Q: What must a binder offer a surface where greasy and aromatic side chains lie right beside acidic ones? That is the problem at this largely helical site on an HTH arsR-type domain-containing protein from Taibaiella soli.

The target is: MFFQIYHSAFLNFMKLVSAYFLRQNLHMDSTHSFTKYQNDLAGIARVIAHPARIAILQYLSAVHDASFDYILDDLELEPEALGVHLKELENSGFIRKIKQDEDFHYFIDTLSWNKCKEILMGFFKEVPKNNNRCD

The starting nanobody is: QVQLVETGGGLVQAGGSLRLSCAASGNTSIIGLMGWFRQAPGKQRELVAAIKILGITKYADSVKGRFTISRDNTKGSVYLQMNSLKPEDTAVYYCAASDRGSFGSEFEYWGRGTQVTVSS

Modelled complex:
């Protein structure tokens, strides 16, 4: 049924419409299917591809948990910027928050941290075939 | 809740070096800011150096280039490497810590101090 529509009198029209939607709806770097591993690694890299998010993760690795104000005191960020980065990290699953008294406290999600560690370390374990070049 | 113990003080000749160590112990509070203060006879206690969890540092002008502060977050320790010591550096050196990480924060925890004496 769908294939027969492509064989209709408007086959050239369907090719044009398909190309138009690909240009309008896709980033040009995603024209084929990637593996789960490639997508997972790219997702991790995207989340940590900001110095502020790296600093937040390093800070939270050095403590059990912390409120917004404690994180802010140690980082040299605007409060609004810290809020945006904490939300990105929470949405990605790198950190969680819990309500403690009247404040939210943030902490590393250990399962996600260990999974991300394995994915990143696994990627770099492969030795490039030109490893023994001396130039 | 946090107890600070200094070690490494002593007598040294001018131009020499000393390394102070401070171990923090106690319950699981955040230790955001750690630092060293000193008090010479007849003078007010002054900040020598401070360091945040992520390693951002602040130094008194009189010690810049000669002293280096560092911390080990795993051990809860802070260190002061003092090089090119001068007689003017003679003082009791105190380890201090704050739960908060801002350099403007008041320090809540204090060690007993360790004597550093620099002879001419």
């Amino acid at each position: 049924m769908f294939f027969q529509i492509y064989h209709s009198a408007f086959l050239n029209f369907m090719k044009l419409v398909s190309a138009y939607f690909l240009r309008q709806n896709l980033h040009m770097d995603s024209t084929h299917s990637f593996t789960k591993y490639q997508n997972d690694l790219a997702g991790i890299a995207r989340v940590i591809a900001h110095p502020a998010r790296i600093a937040i993760l390093q800070y939270l690795s050095a403590v059990h948990d912390a409120s917004f104000d404690y994180i802010l005191d140690d980082l040299e960020l605007e409060p609004e910027a810290l809020g945006v980065h904490l939300k990105e990290l929470e949405n990605s699953g790198f950190i969680r928050k819990i309500k403690q008294d009247e404040d939210f406290h943030y902490f590393i999600d250990t399962l996600s941290w260990n999974k991300c560690k394995e994915i990143l370390m696994g990627f770099f374990k492969e030795v490039p075939k030109n490893n023994n070049r001396c130039d | 809740q946090v107890q600070l113990v200094e070690t490494g003080g002593g007598l040294v000749q001018a131009g020499g070096s000393l390394r102070l160590s401070c171990a923090a112990s106690g319950n699981t509070s955040i230790i955001g800011l750690m630092g060293w203060f000193r008090q010479a006879p007849g003078k007010q206690r002054e900040l020598v150096a401070a360091i945040k969890i992520l390693g951002i540092t602040k130094y008194a002008d009189s010690v810049k280039g000669r002293f280096t502060i560092s911390r080990d977050n795993t051990k809860g320790s802070v260190y002061l490497q003092m090089n090119s010591l001068k007689p003017e550096d003679t003082a009791v050196y105190y380890c201090a810590a704050s739960d908060r990480g801002s350099f403007g924060s008041e320090f809540e925890y204090w060690g007993r101090g360790t004597q550093v004496t620099v002879s001419s």

A: It has to cover nonpolar surface without stranding charged groups away from water or a polar partner. All structures and effects here come from computation, not experiment. Numbering is sequential along each chain and follows no antibody scheme.

Q: What does Leu54Phe do in the binder's CDR2?

A: Computed binding goes down sharply. Leucine rests against the target's Ala55, Gln58 and Tyr59, whereas the phenylalanine design has no reliable pose. The ring may be too bulky there.

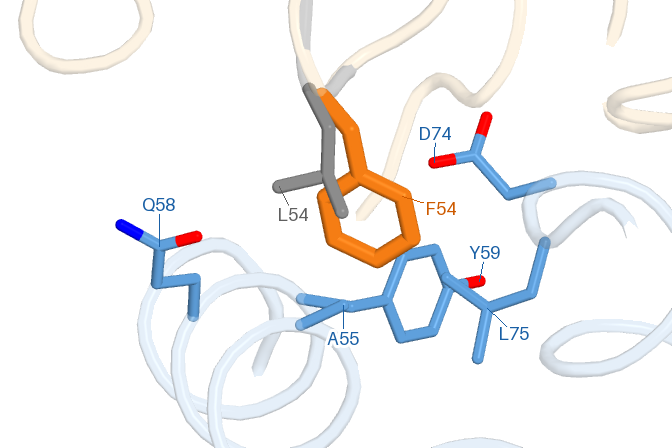
Leu54Phe is overlaid on the earlier pose near Ala55, Gln58 and Tyr59, with the old side chain gray, the new one orange and target residues blue. In every panel, a dashed line is a polar contact in that particular model; the text follows the consensus of the predictions, so the two can differ.

Q: And Lys52Asn, in the same loop?

A: It is computed to be strongly unfavorable. Lysine lies against the target's Asp74, and with asparagine no convincing complex emerges. A long, positive side chain probably suits this acidic patch.

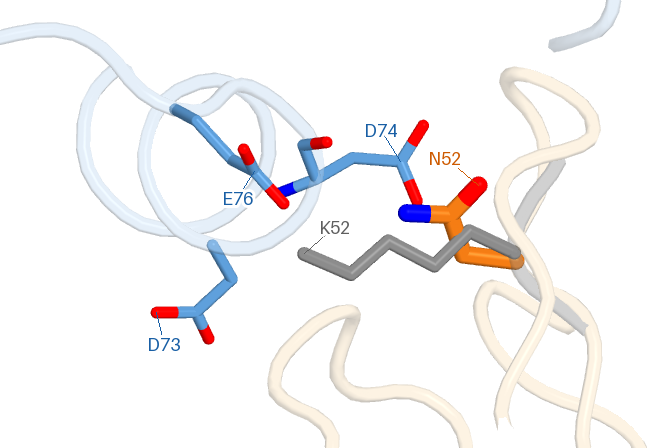
Lys52Asn is overlaid on the earlier pose near target Asp73, Asp74 and Glu76.

Q: How does Ile30Met fare in CDR1?

A: Computed binding goes down. Isoleucine nestles against the target's Val63, Ala66 and Tyr70, while methionine leaves the binder's placement uncertain. Both are nonpolar, so shape seems to matter.

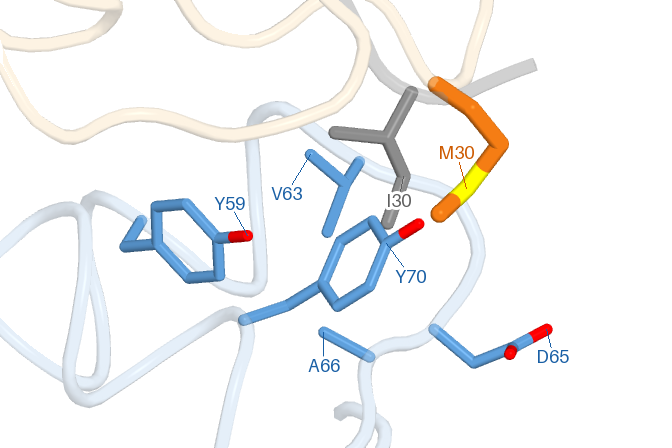
Ile30Met is shown with target Val63, Ala66 and Tyr70.

Q: What about Ser29Arg next door?

A: That mutation is computed to be favorable. Serine has no steady partner, but arginine reaches the target's Asp65, forming a salt bridge that plausibly explains the gain. This becomes the best design so far, and mutations now build on it.

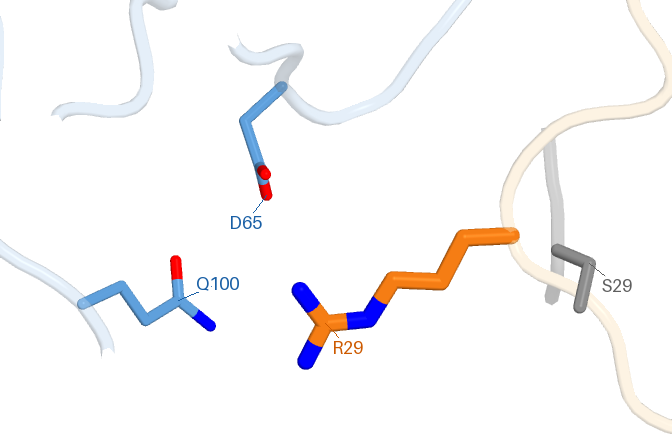
Ser29Arg appears beside target Asp65 and Gln100.

Q: What happens with Ile53Val in CDR2?

A: Computed binding is essentially unchanged. Both residues touch the target's Tyr59 and hydrogen-bond through their backbone to its Asp74, which valine also packs against. The extra carbon appears dispensable, though Ile53 stays.

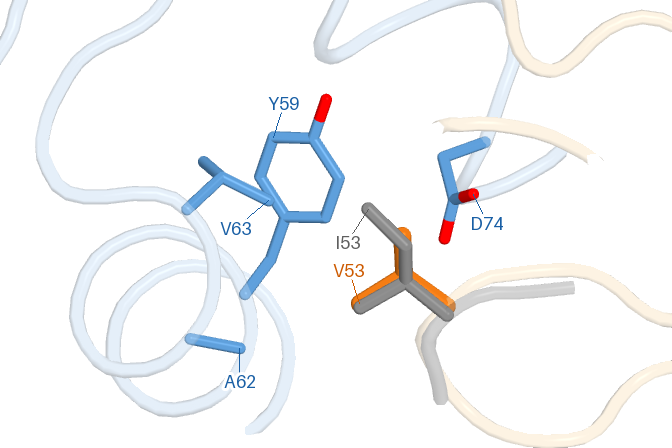
Ile53Val is shown with target Tyr59 and Asp74.

Q: And Gly32Tyr in CDR1?

A: It is computed to be very unfavorable. Glycine only grazes the target's Asp74, and the tyrosine design cannot be placed with confidence. There may be no room for a ring, or the loop may need glycine's flexibility.

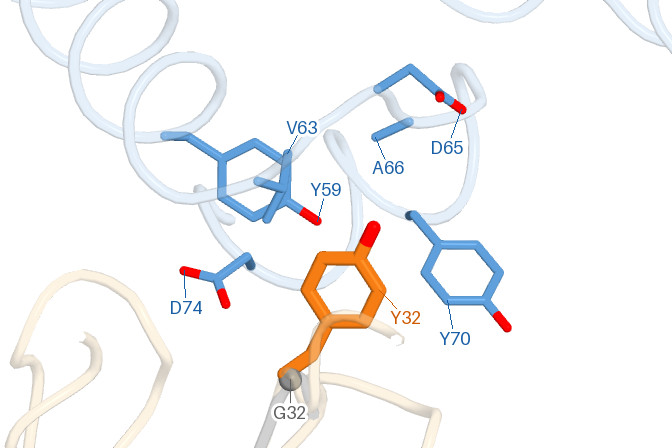
Gly32Tyr is overlaid on the earlier pose near target Tyr59, Tyr70 and Asp74.

Q: What does a negative charge do, as in Ile30Asp?

A: Computed binding goes far down. Isoleucine's fit against the target's Val63, Ala66 and Tyr70 gives way to an uncertain pose. Burying a carboxylate on that nonpolar patch is probably costly.

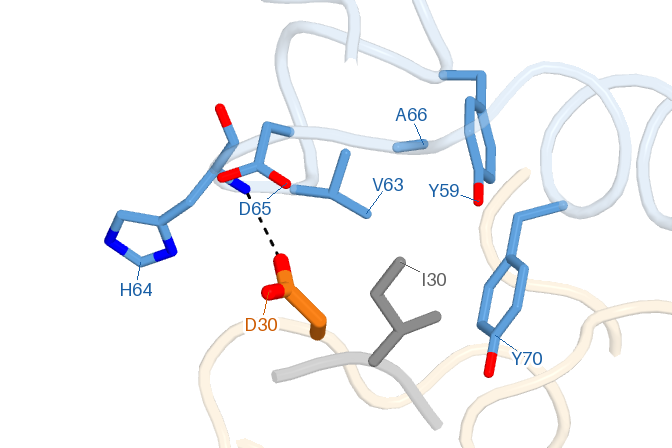
Ile30Asp appears with target Val63, Asp65, Ala66 and Tyr70.

Q: How about Arg100Phe in CDR3?

A: This design is computed to be strongly unfavorable. Arginine lies along the target's Tyr70 and forms a salt bridge with its Asp73; phenylalanine yields no dependable pose. A ring cannot replace the charge, which may be the reason.

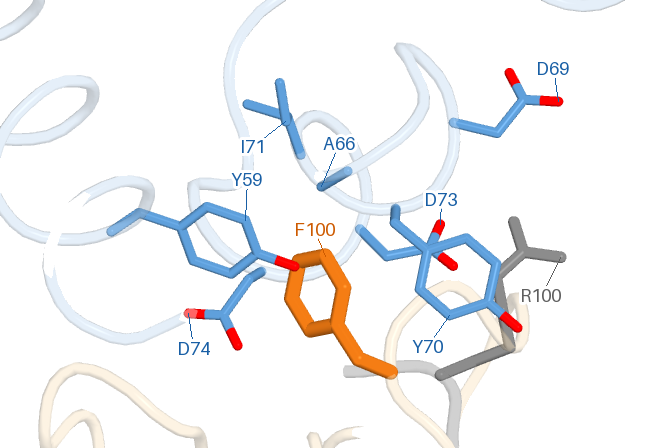
Arg100Phe is overlaid on the earlier pose near target Tyr70 and Asp73.

Q: What if Leu54His, Arg100Gly and Gly101His come together?

A: Computed binding goes down steeply. Beforehand, Leu54 meets target Ala55, Gln58 and Tyr59, Arg100 holds target Tyr70 and Asp73, and Gly101 brushes target Asp73 and Asp74. Afterward no trustworthy arrangement remains. Lost packing and charge could both contribute, but no single mutation can be blamed.

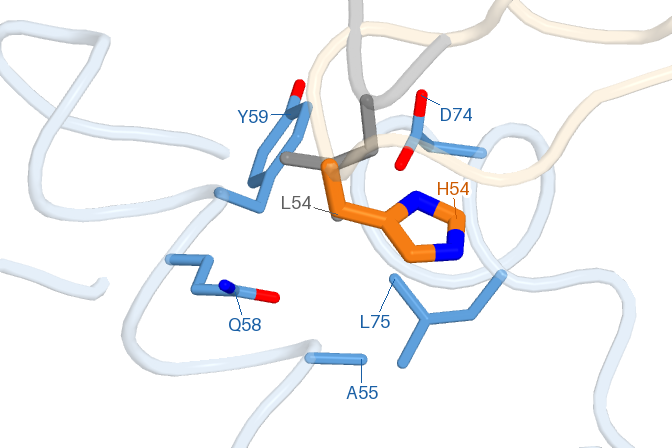
Leu54His is shown with target Ala55, Gln58 and Tyr59.

Q: Back in CDR1, what does Arg29Thr do?

A: It is computed to be unfavorable. The salt bridge to the target's Asp65 disappears, and threonine, like serine, finds no lasting contact. That suggests reach and charge are what count, and Arg29 stays.

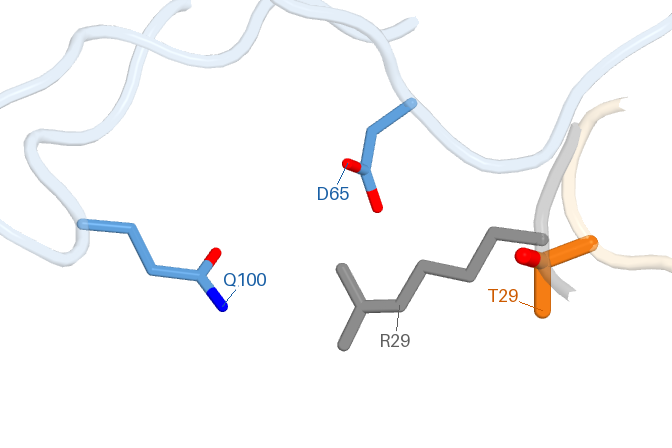
Arg29Thr appears beside target Asp65 and Gln100.

Q: And Ile30Phe?

A: Computed binding goes down. Phenylalanine gives up isoleucine's contacts with the target's Val63, Ala66 and Tyr70 and merely skims its Asp65. The ring apparently fits this patch poorly.

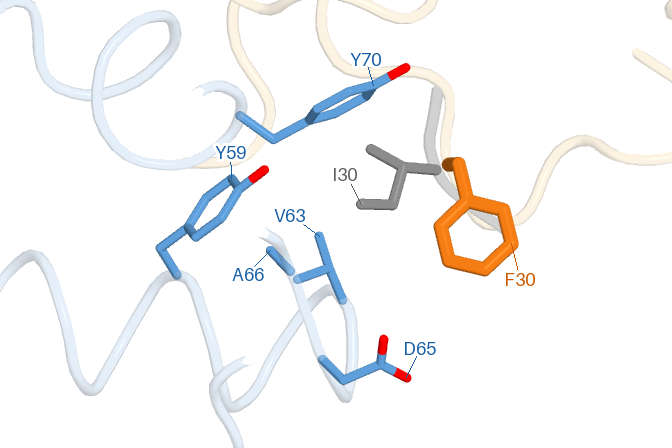
Ile30Phe is shown with target Val63, Asp65, Ala66 and Tyr70.

Q: What comes of combining Leu54Arg with Asp99Glu and Arg100Lys in CDR3?

A: Computed binding stays about level, so none is kept. Arg54 retains target Ala55 and Tyr59, trades Gln58 for Leu75, and forms a salt bridge with target Asp74 and a hydrogen bond to its backbone. Glu99 adds a hydrogen bond to the existing packing against target Tyr70. Lys100 touches target Tyr70 and Asp73 but lacks arginine's salt bridge.

Elsewhere, binder Ile53 gains contact with target Ala62, and the backbones of binder Gly101 and Ser102 hydrogen-bond to target Asp73. However, binder Arg29 loses its salt bridge, and binder Lys52 lets go of target Asp73 and Asp74. Gains and losses seem to cancel.

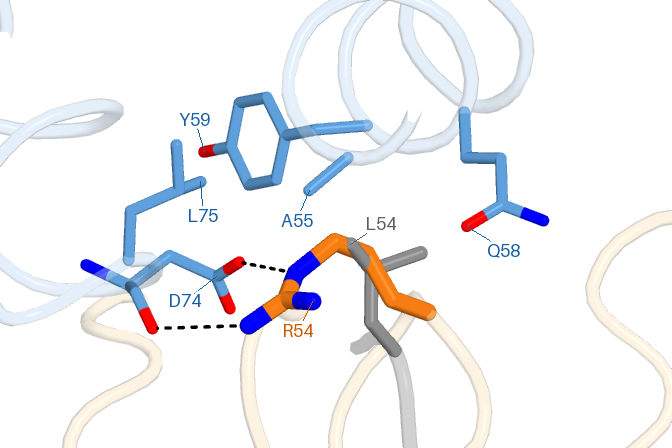
Leu54Arg appears with target Ala55, Tyr59, Asp74 and Leu75.

Q: How does Ile30Tyr compare with the best design so far?

A: It is computed to be unfavorable. Tyrosine hydrogen-bonds to the target's Asp65, but that apparently does not repay the lost packing against its Val63, Ala66 and Tyr70.

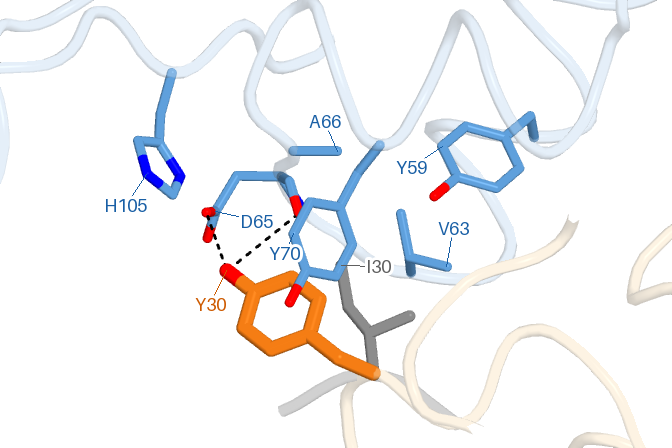
Ile30Tyr is shown with target Val63, Asp65, Ala66 and Tyr70.

Q: What about Thr57Ala in CDR2, with Ser102Lys and Phe103Trp in CDR3?

A: Computed binding goes up, and all three carry forward. Neither residue at position 57 has a steady target contact. Lys102 sits against target Asp73 as serine does, perhaps with a better match of charge. Where Phe103 hardly reaches target Glu76, Trp103 hydrogen-bonds to it through its own backbone. The credit belongs to the set, since no design separates them.

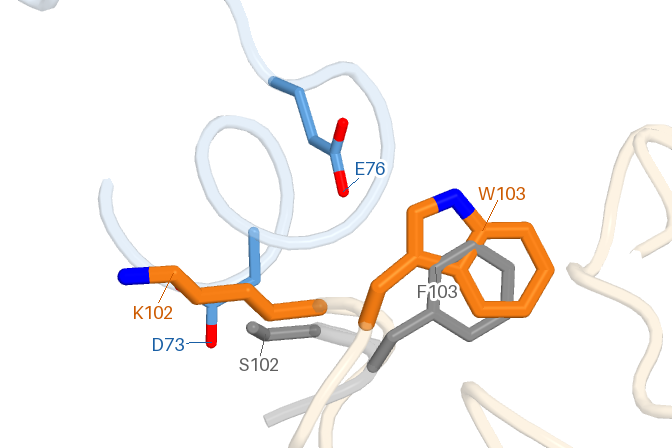
Ser102Lys and Phe103Trp appear with target Asp73 and Glu76.

Q: And Leu54Ile on that design?

A: The mutation is computed to be favorable and is kept. Isoleucine retains the target's Ala55 and Tyr59, exchanges Gln58 for Leu75, and makes a backbone hydrogen bond to target Asp74. Relative to the preceding design, binder Ile53 also gains a backbone hydrogen bond to that aspartate, and binder Trp103 a hydrogen bond to target Glu76. Branching nearer the backbone may seat the loop better.

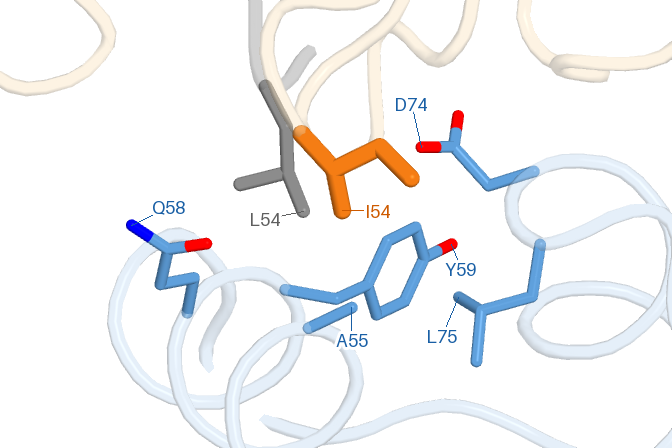
Leu54Ile is shown with target Ala55, Tyr59, Asp74 and Leu75.

Q: What does Gly101Glu do in CDR3?

A: Computed binding goes down markedly. Glycine lightly touches the target's Asp73 and Asp74, and with glutamate no credible pose is found. Charge repulsion, crowding or lost backbone freedom could each explain it.

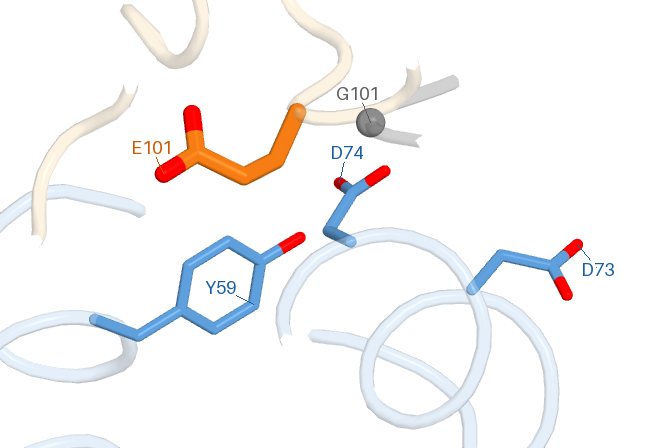
Gly101Glu appears with target Tyr59, Asp73 and Asp74.

Q: Which design comes out best overall?

A: The one carrying Ser29Arg, Leu54Ile, Thr57Ala, Ser102Lys and Phe103Trp. Its computed binding is far above that of the start, though its interface is predicted with only moderate confidence.

Its sequence is: QVQLVETGGGLVQAGGSLRLSCAASGNTRIIGLMGWFRQAPGKQRELVAAIKIIGIAKYADSVKGRFTISRDNTKGSVYLQMNSLKPEDTAVYYCAASDRGKWGSEFEYWGRGTQVTVSS

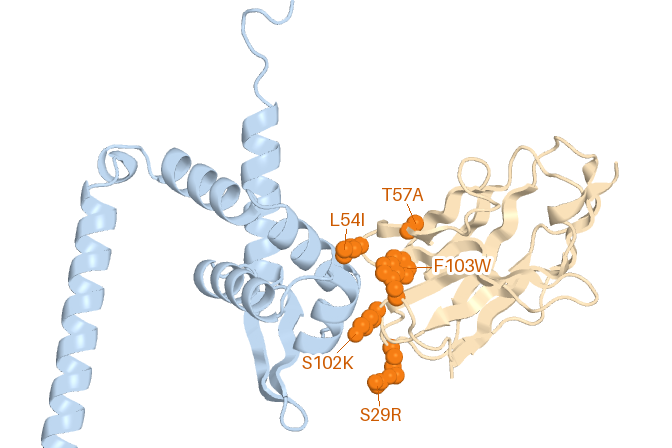
The whole final complex shows the target in pale blue and the binder in pale orange, with side chains that differ from the start as orange spheres.

Q: So what does this target want from a binder?

A: The predictions favor branched aliphatic side chains on its nonpolar patches: binder Ile30 against target Val63, Ala66 and Tyr70, isoleucine or valine at 53 against target Tyr59, and Ile54 against target Ala55, Tyr59 and Leu75. The CDR2 backbone supplies hydrogen bonds to target Asp74.

Around that core they favor long, positive side chains facing the acids: Lys52 at target Asp74 and Glu76, and Arg100 and Lys102 at target Asp73. Binder Trp103 hydrogen-bonds to target Glu76, though it and Lys102 are supported only as part of a set. Binder Arg29 is favored too, although its salt bridge is not among the final design's predicted contacts.

They disfavor methionine, rings or an acid at binder position 30, phenylalanine at 54, losing the positive charge at 52 or 100, and replacing the glycines at 32 and 101 with bulky or acidic residues.